The binder covers a patch on the target, a DUF559 domain-containing protein, where two short helices and their neighboring loops present greasy side chains among charged ones. All structures and outcomes here are computed, not measured.

Target sequence: MKADKSIAKTKKSRQTAAKPPLRDVFTVICKTDLKVDCVKEFKFHPVRKWRFDYAVPEHKIALEVEGGVWTGGRHTSPKGFLGDIEKYNTATLMGWRVFRTTPDDLYKKKTLDLMKSAILNDFTP

Starting binder, a 64-residue minibinder: DDADAAAAANDPDLYVTPDLVRRNRALAREFDEMEREGADLSRYSKHERRVARRMVKELKKQEQ

On the target, one helix supplies V25, V28, I29, T32 and D33, preceded by a loop running from K19 to D24. Alongside sit P103, D104, Y107, K108, K109 and L112. The binder meets this surface with a loop (D13 to Y15), helix 2 (L20 to F31), another loop (R43, Y44) and helix 3 (H47 to V51). Each candidate mutates the current lead, initially the starting binder, and is compared with it.

## Candidate 1

When R43W and E48Q are modeled, the complex is strongly destabilized. In the lead, binder R43 rests on target L22, while E48 touches target V25 and Y107 and hydrogen-bonds to the V25 backbone. Removing E48's charge near target D24 looks sensible, but the variant has no reliable pose, and either mutation could be responsible.

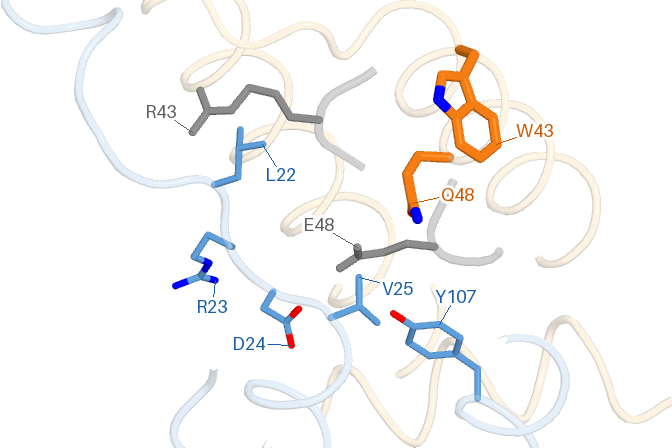
R43W and E48Q overlaid on the lead's pose near target L22, D24, V25 and Y107, with old side chains gray, new ones orange and target residues blue. Each close-up shows one of several predicted models, with close polar atoms joined by dashes; the text counts only contacts that most of the models share.

## Candidate 2

The P12D, Y15N variant is predicted to associate less readily than the current lead, and its placement is uncertain. Binder P12 has no steady contact, whereas Y15 lies against target I29, K108, K109 and L112 and hydrogen-bonds to D33. Asparagine is probably too short to do both jobs, though losing the rigid proline could also matter.

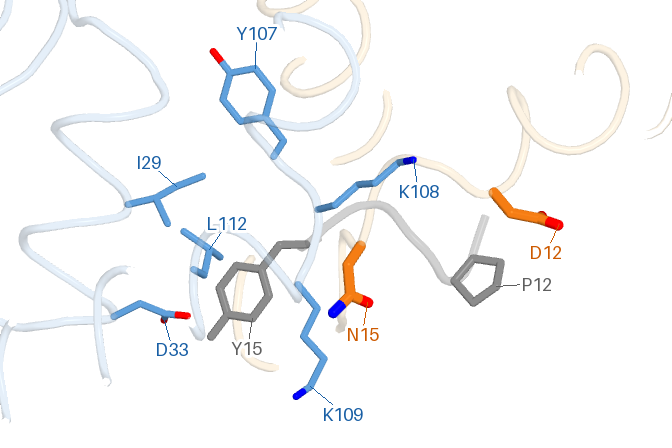
The P12D, Y15N variant near target I29, D33, Y107, K108, K109 and L112.

## Candidate 3

L14Y with L20Q shows greatly reduced predicted binding. The binder's two leucines cover target Y107 and I29, respectively. No dependable pose emerges, but a polar amide seems a poor partner for isoleucine, and the larger ring at 14 may contribute.

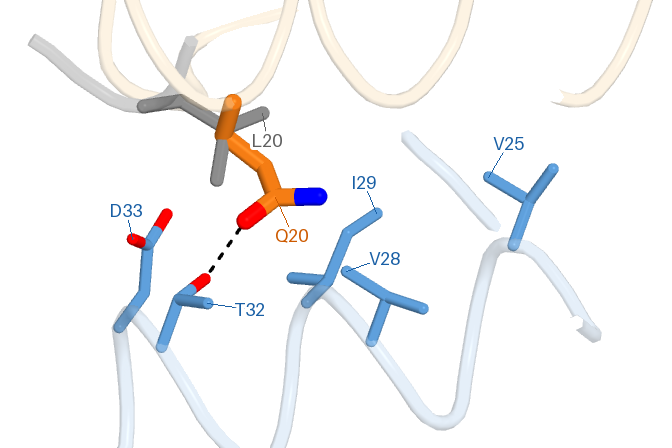
L20Q beside target V25, V28, I29, T32 and D33.

## Candidate 4

On this prediction, D13S and L27R would make binding much weaker. Binder D13 touches target K108 and pairs backbones with K109, while L27 contacts target R23 and V28. The variant cannot be placed confidently. Serine can still make backbone bonds, so I suspect the arginine, which would put positive charge beside target R23.

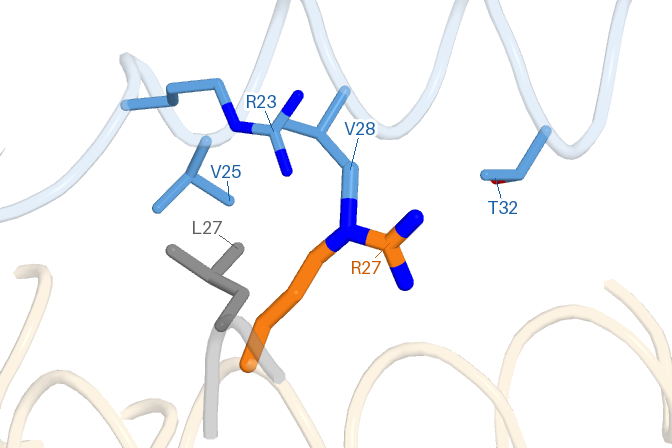
L27R beside target R23, V25, V28 and T32.

## Candidate 5

Binding-wise, the L14R variant is predicted to be impaired. This single mutation replaces the binder leucine lying on target Y107 and leaves the pose unresolved. Arginine may give poorer nonpolar cover, and its charge may be unwelcome near target K108.

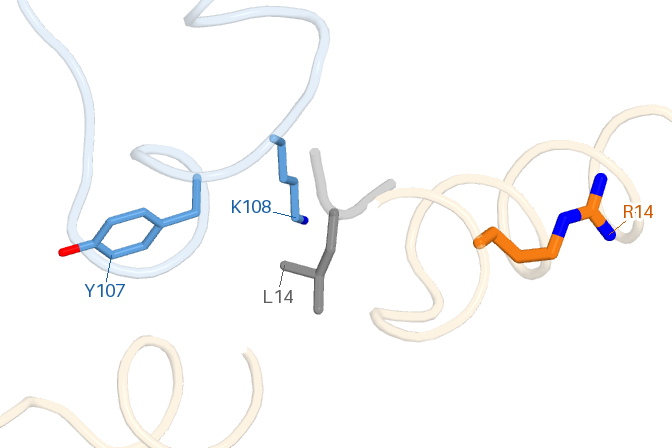
L14R overlaid on the lead's pose beside target Y107 and K108.

## Candidate 6

L20A plus L27F is a probable large impairment, with no trustworthy pose. Both mutations sit in binder helix 2, where L20 covers target I29 and L27 meets target R23 and V28. Alanine likely leaves I29 uncovered, so this says little about phenylalanine at 27 on its own.

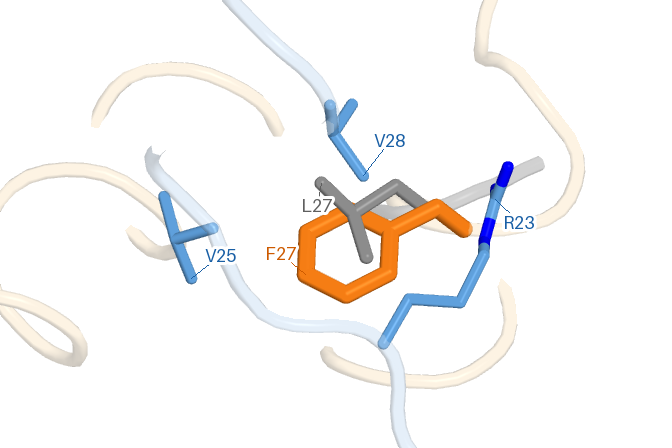
L27F beside target R23, V25 and V28.

## Candidate 7

Modeling L20K with H47Y destabilizes the complex substantially. Binder L20 gives way to a charged residue over target I29, and H47, which meets target P103, D104 and Y107, becomes a larger ring. Without a settled pose, I can't separate a charge penalty from crowding. The starting binder remains the lead.

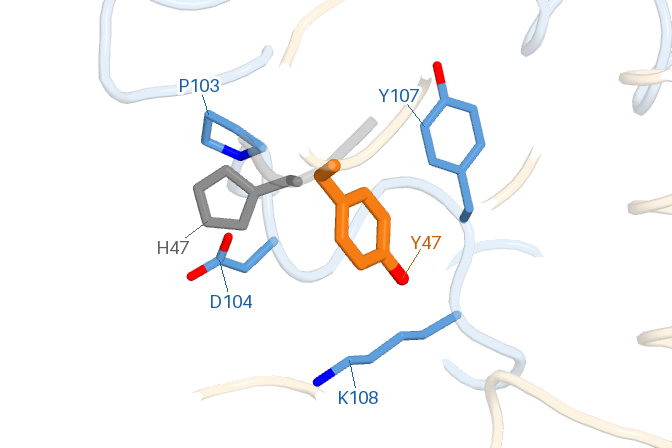
H47Y beside target P103, D104, Y107 and K108.

## Candidate 8

The H47Q, V51F variant is predicted to associate far more readily than the current lead. In binder helix 3, Q47 keeps histidine's contacts with target P103 and Y107 and adds a hydrogen bond to D104. V51 reaches only target Y107, but F51 spans V25, I29 and Y107.

The ring plausibly joins both sides of the nonpolar patch while the flexible amide satisfies its acidic edge. Binder P12 also gains a backbone hydrogen bond to target K109. Neither mutation is tested alone, and both carry forward.

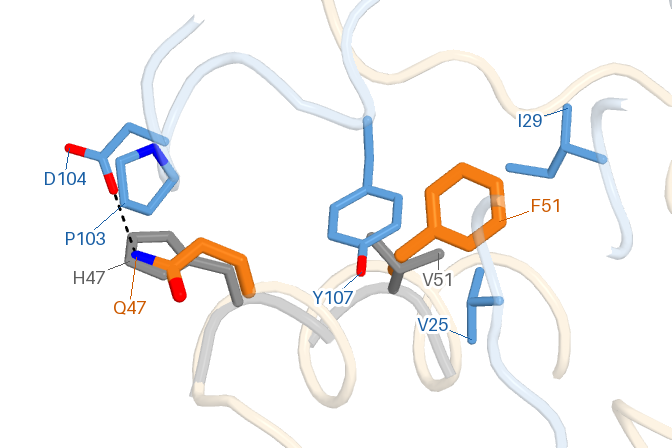
H47Q and V51F against target V25, I29, P103, D104 and Y107.

## Candidate 9

Q47I with E48K shows sharply reduced binding in the model. Binder I47 still touches target D104 and Y107, but loses P103 and the hydrogen bond. K48 keeps target Y107 and gives up V25. Lysine might seem a better neighbor for target D24, yet no salt bridge appears, so the lost contacts apparently go uncompensated.

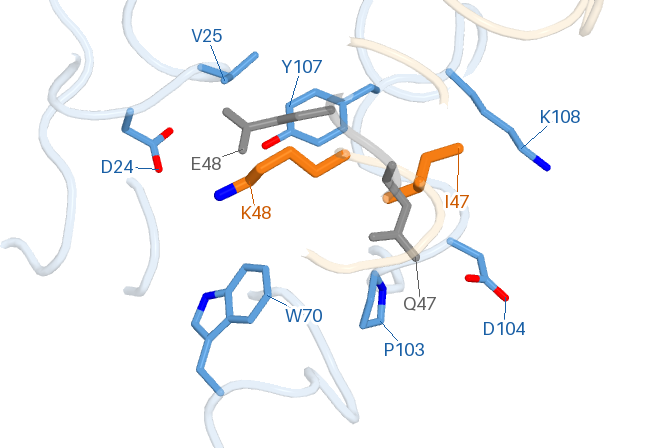
Q47I and E48K near target D24, V25, P103, D104 and Y107.

## Candidate 10

By this prediction, L20F would make binding stronger. Binder F20 retains leucine's contacts with target I29 and D33 and also reaches V28, although binder R23 and N24 no longer pack against target T32. Broader hydrophobic coverage is the likely benefit, consistent with the poor showing of glutamine, alanine and lysine here. This becomes the current lead.

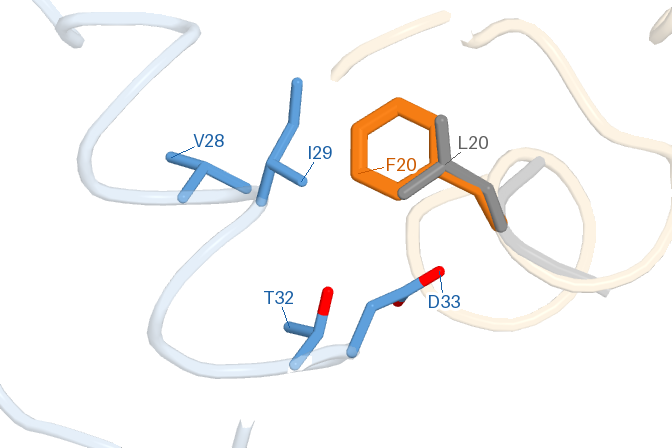
L20F against target V28, I29, T32 and D33.

## Candidate 11

For binding, the L27Y, A52L variant is predicted to be an improvement. Binder Y27 keeps leucine's contacts with target R23 and V28, adds L22 and V25, and hydrogen-bonds to the backbone of R23 and V25. In helix 3, A52 has no steady contact, but L52 reaches target L22 and V25.

Binder F31 moves from target V25 to L22, and M34 joins it. Tyrosine seems well suited to a spot where greasy side chains border available backbone groups, but the credit belongs to the pair, and both enter the lead.

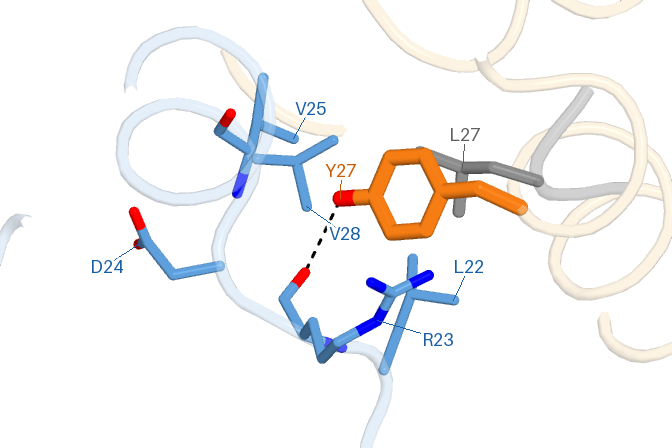
L27Y against target L22, R23, D24, V25 and V28.

## Candidate 12

F20G with E48R probably impairs binding severely, and the model finds no convincing pose. Glycine removes the binder ring covering target V28, I29 and D33 and may loosen helix 2. Arginine replaces the glutamate lying on target V25 and Y107. Every E48 replacement so far fares badly, though always alongside another mutation.

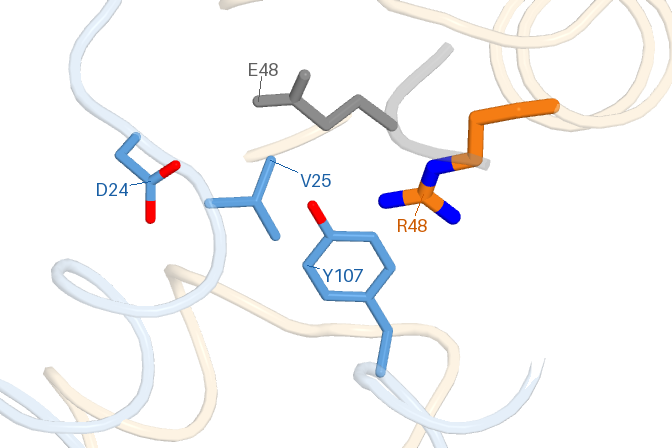
E48R overlaid on the lead's pose near target D24, V25 and Y107.

## Candidate 13

With P12A and F31M modeled, the complex is destabilized. Binder A12 preserves the backbone hydrogen bond to target K109, but M31 loses phenylalanine's contact with target L22. Binder Y27 also loses L22 and V25, including its bond to the V25 backbone. The F31 ring may help seat Y27, although an effect of P12A cannot be excluded.

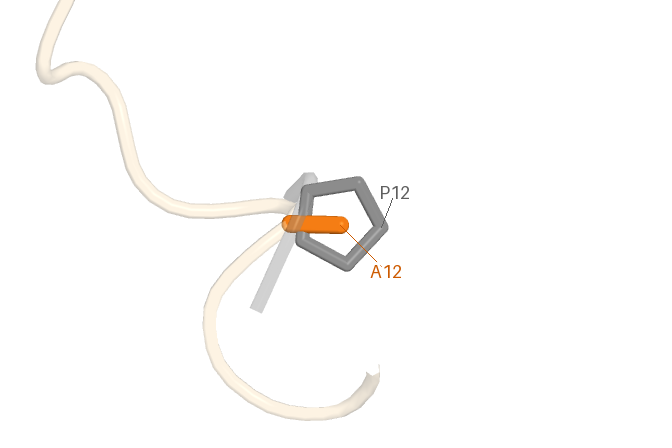
P12A, with no target residue close enough to be drawn.

## Candidate 14

The F20L, Y27M variant is expected to associate less readily than the current lead. Binder L20 gives up target V28. M27 touches only V28, losing tyrosine's other packing and its backbone hydrogen bonds. Binder E30 and F31 leave target L22, and E37 loses its salt bridge to target K19. New hydrogen bonds elsewhere apparently cannot replace the two rings.

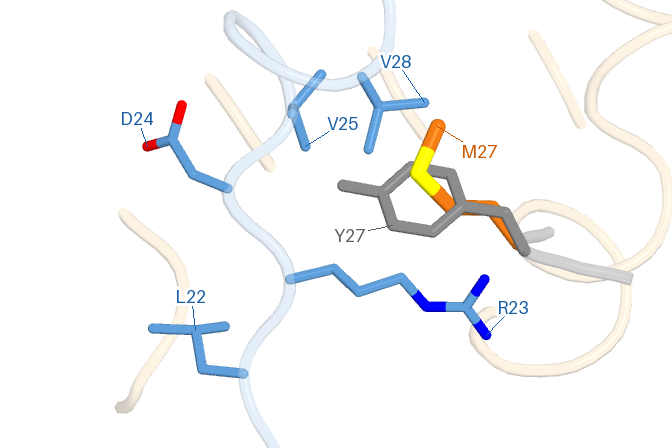
Y27M beside target L22, R23, D24, V25 and V28.

## Candidate 15

R23K with F31W shows essentially unchanged predicted binding. Binder K23 keeps the salt bridge to target D33 and adds a hydrogen bond to the T32 backbone, while binder N24 stops packing on T32. W31 covers target L22 as phenylalanine does. Both swaps preserve the basic chemistry, which may explain the tie. Neither is carried forward.

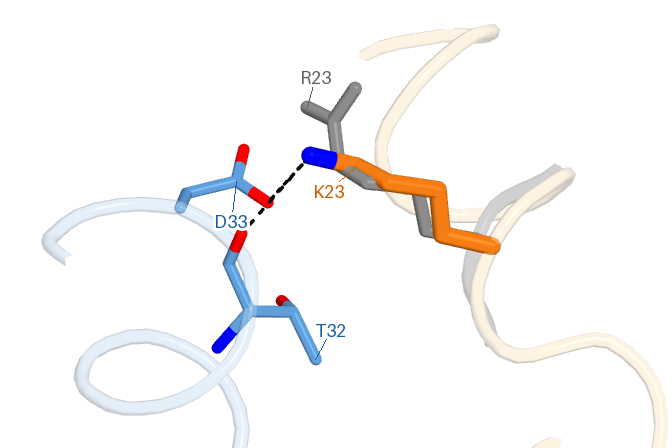
R23K beside target T32 and D33.

## Candidate 16

According to the prediction, L14G and Y44S would weaken binding. Binder G14 hardly grazes target Y107, and S44 loses tyrosine's packing and hydrogen bond to the backbone of target L22. Binder P12 and D13 also lose their backbone bonds to target K109, suggesting that glycine lets this loop slacken. Either loss could account for the result.

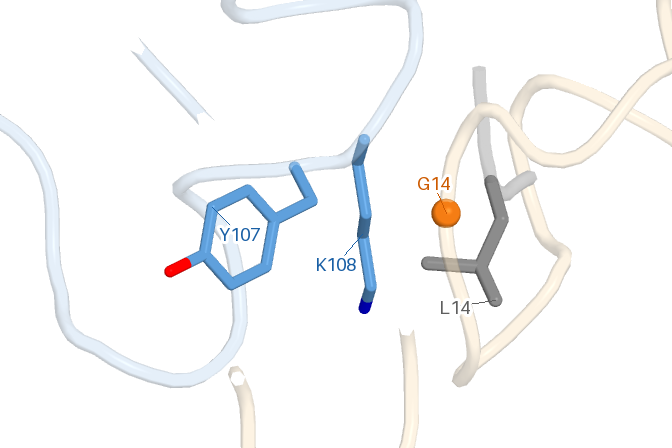
L14G beside target Y107 and K108.

## Candidate 17

In binding terms, the F20N, R43L variant is predicted to be impaired. Binder N20 loses target V28 and only brushes I29 and D33, while L43 keeps arginine's contact with target P21. The small polar residue at 20 is the likelier cause, given the other substitutions there.

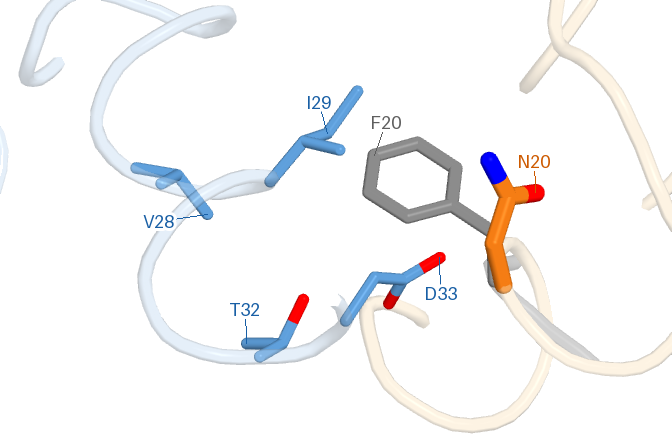
F20N beside target V28, I29, T32 and D33.

## What the predictions favor

The best design overall is candidate 11, carrying L20F, L27Y, H47Q, V51F and A52L. Its interface is modeled confidently, and its predicted binding is far better than the starting binder's.

Final sequence: DDADAAAAANDPDLYVTPDFVRRNRAYAREFDEMEREGADLSRYSKQERRFLRRMVKELKKQEQ

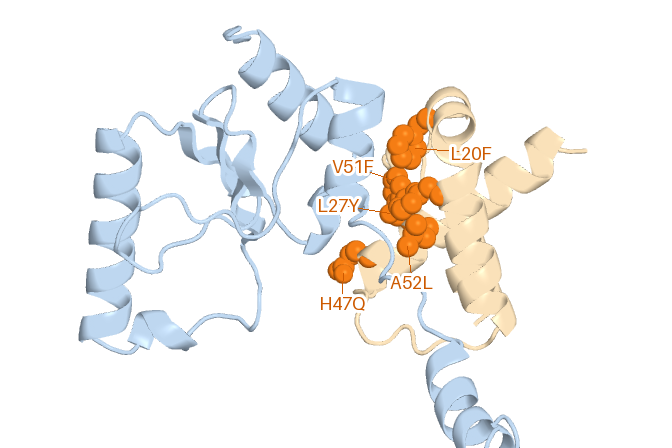
The final complex, with the target pale blue, the binder pale orange and side chains that differ from the start shown as orange spheres.

The predictions favor broad hydrophobic cover over target L22, V25, V28, I29 and Y107. On the binder, that means phenylalanine at 20 and 51, leucine at 14 and 52, and an aromatic at 31. Only L20F is shown to help on its own.

They also favor side chains that both pack and hydrogen-bond: binder Y15 at target D33, Y27 and Y44 at the backbone around target L22 to V25, and Q47 at target D104. Binder position 23 suits arginine or lysine opposite target D33.

Avoid small, polar or charged residues at binder position 20, arginine at 14, and trimming the tyrosines. Keep the binder loop paired with the backbone of target Y107 and K109. Retain binder E48 despite nearby target D24, since no variant that removes or reverses its charge is favored.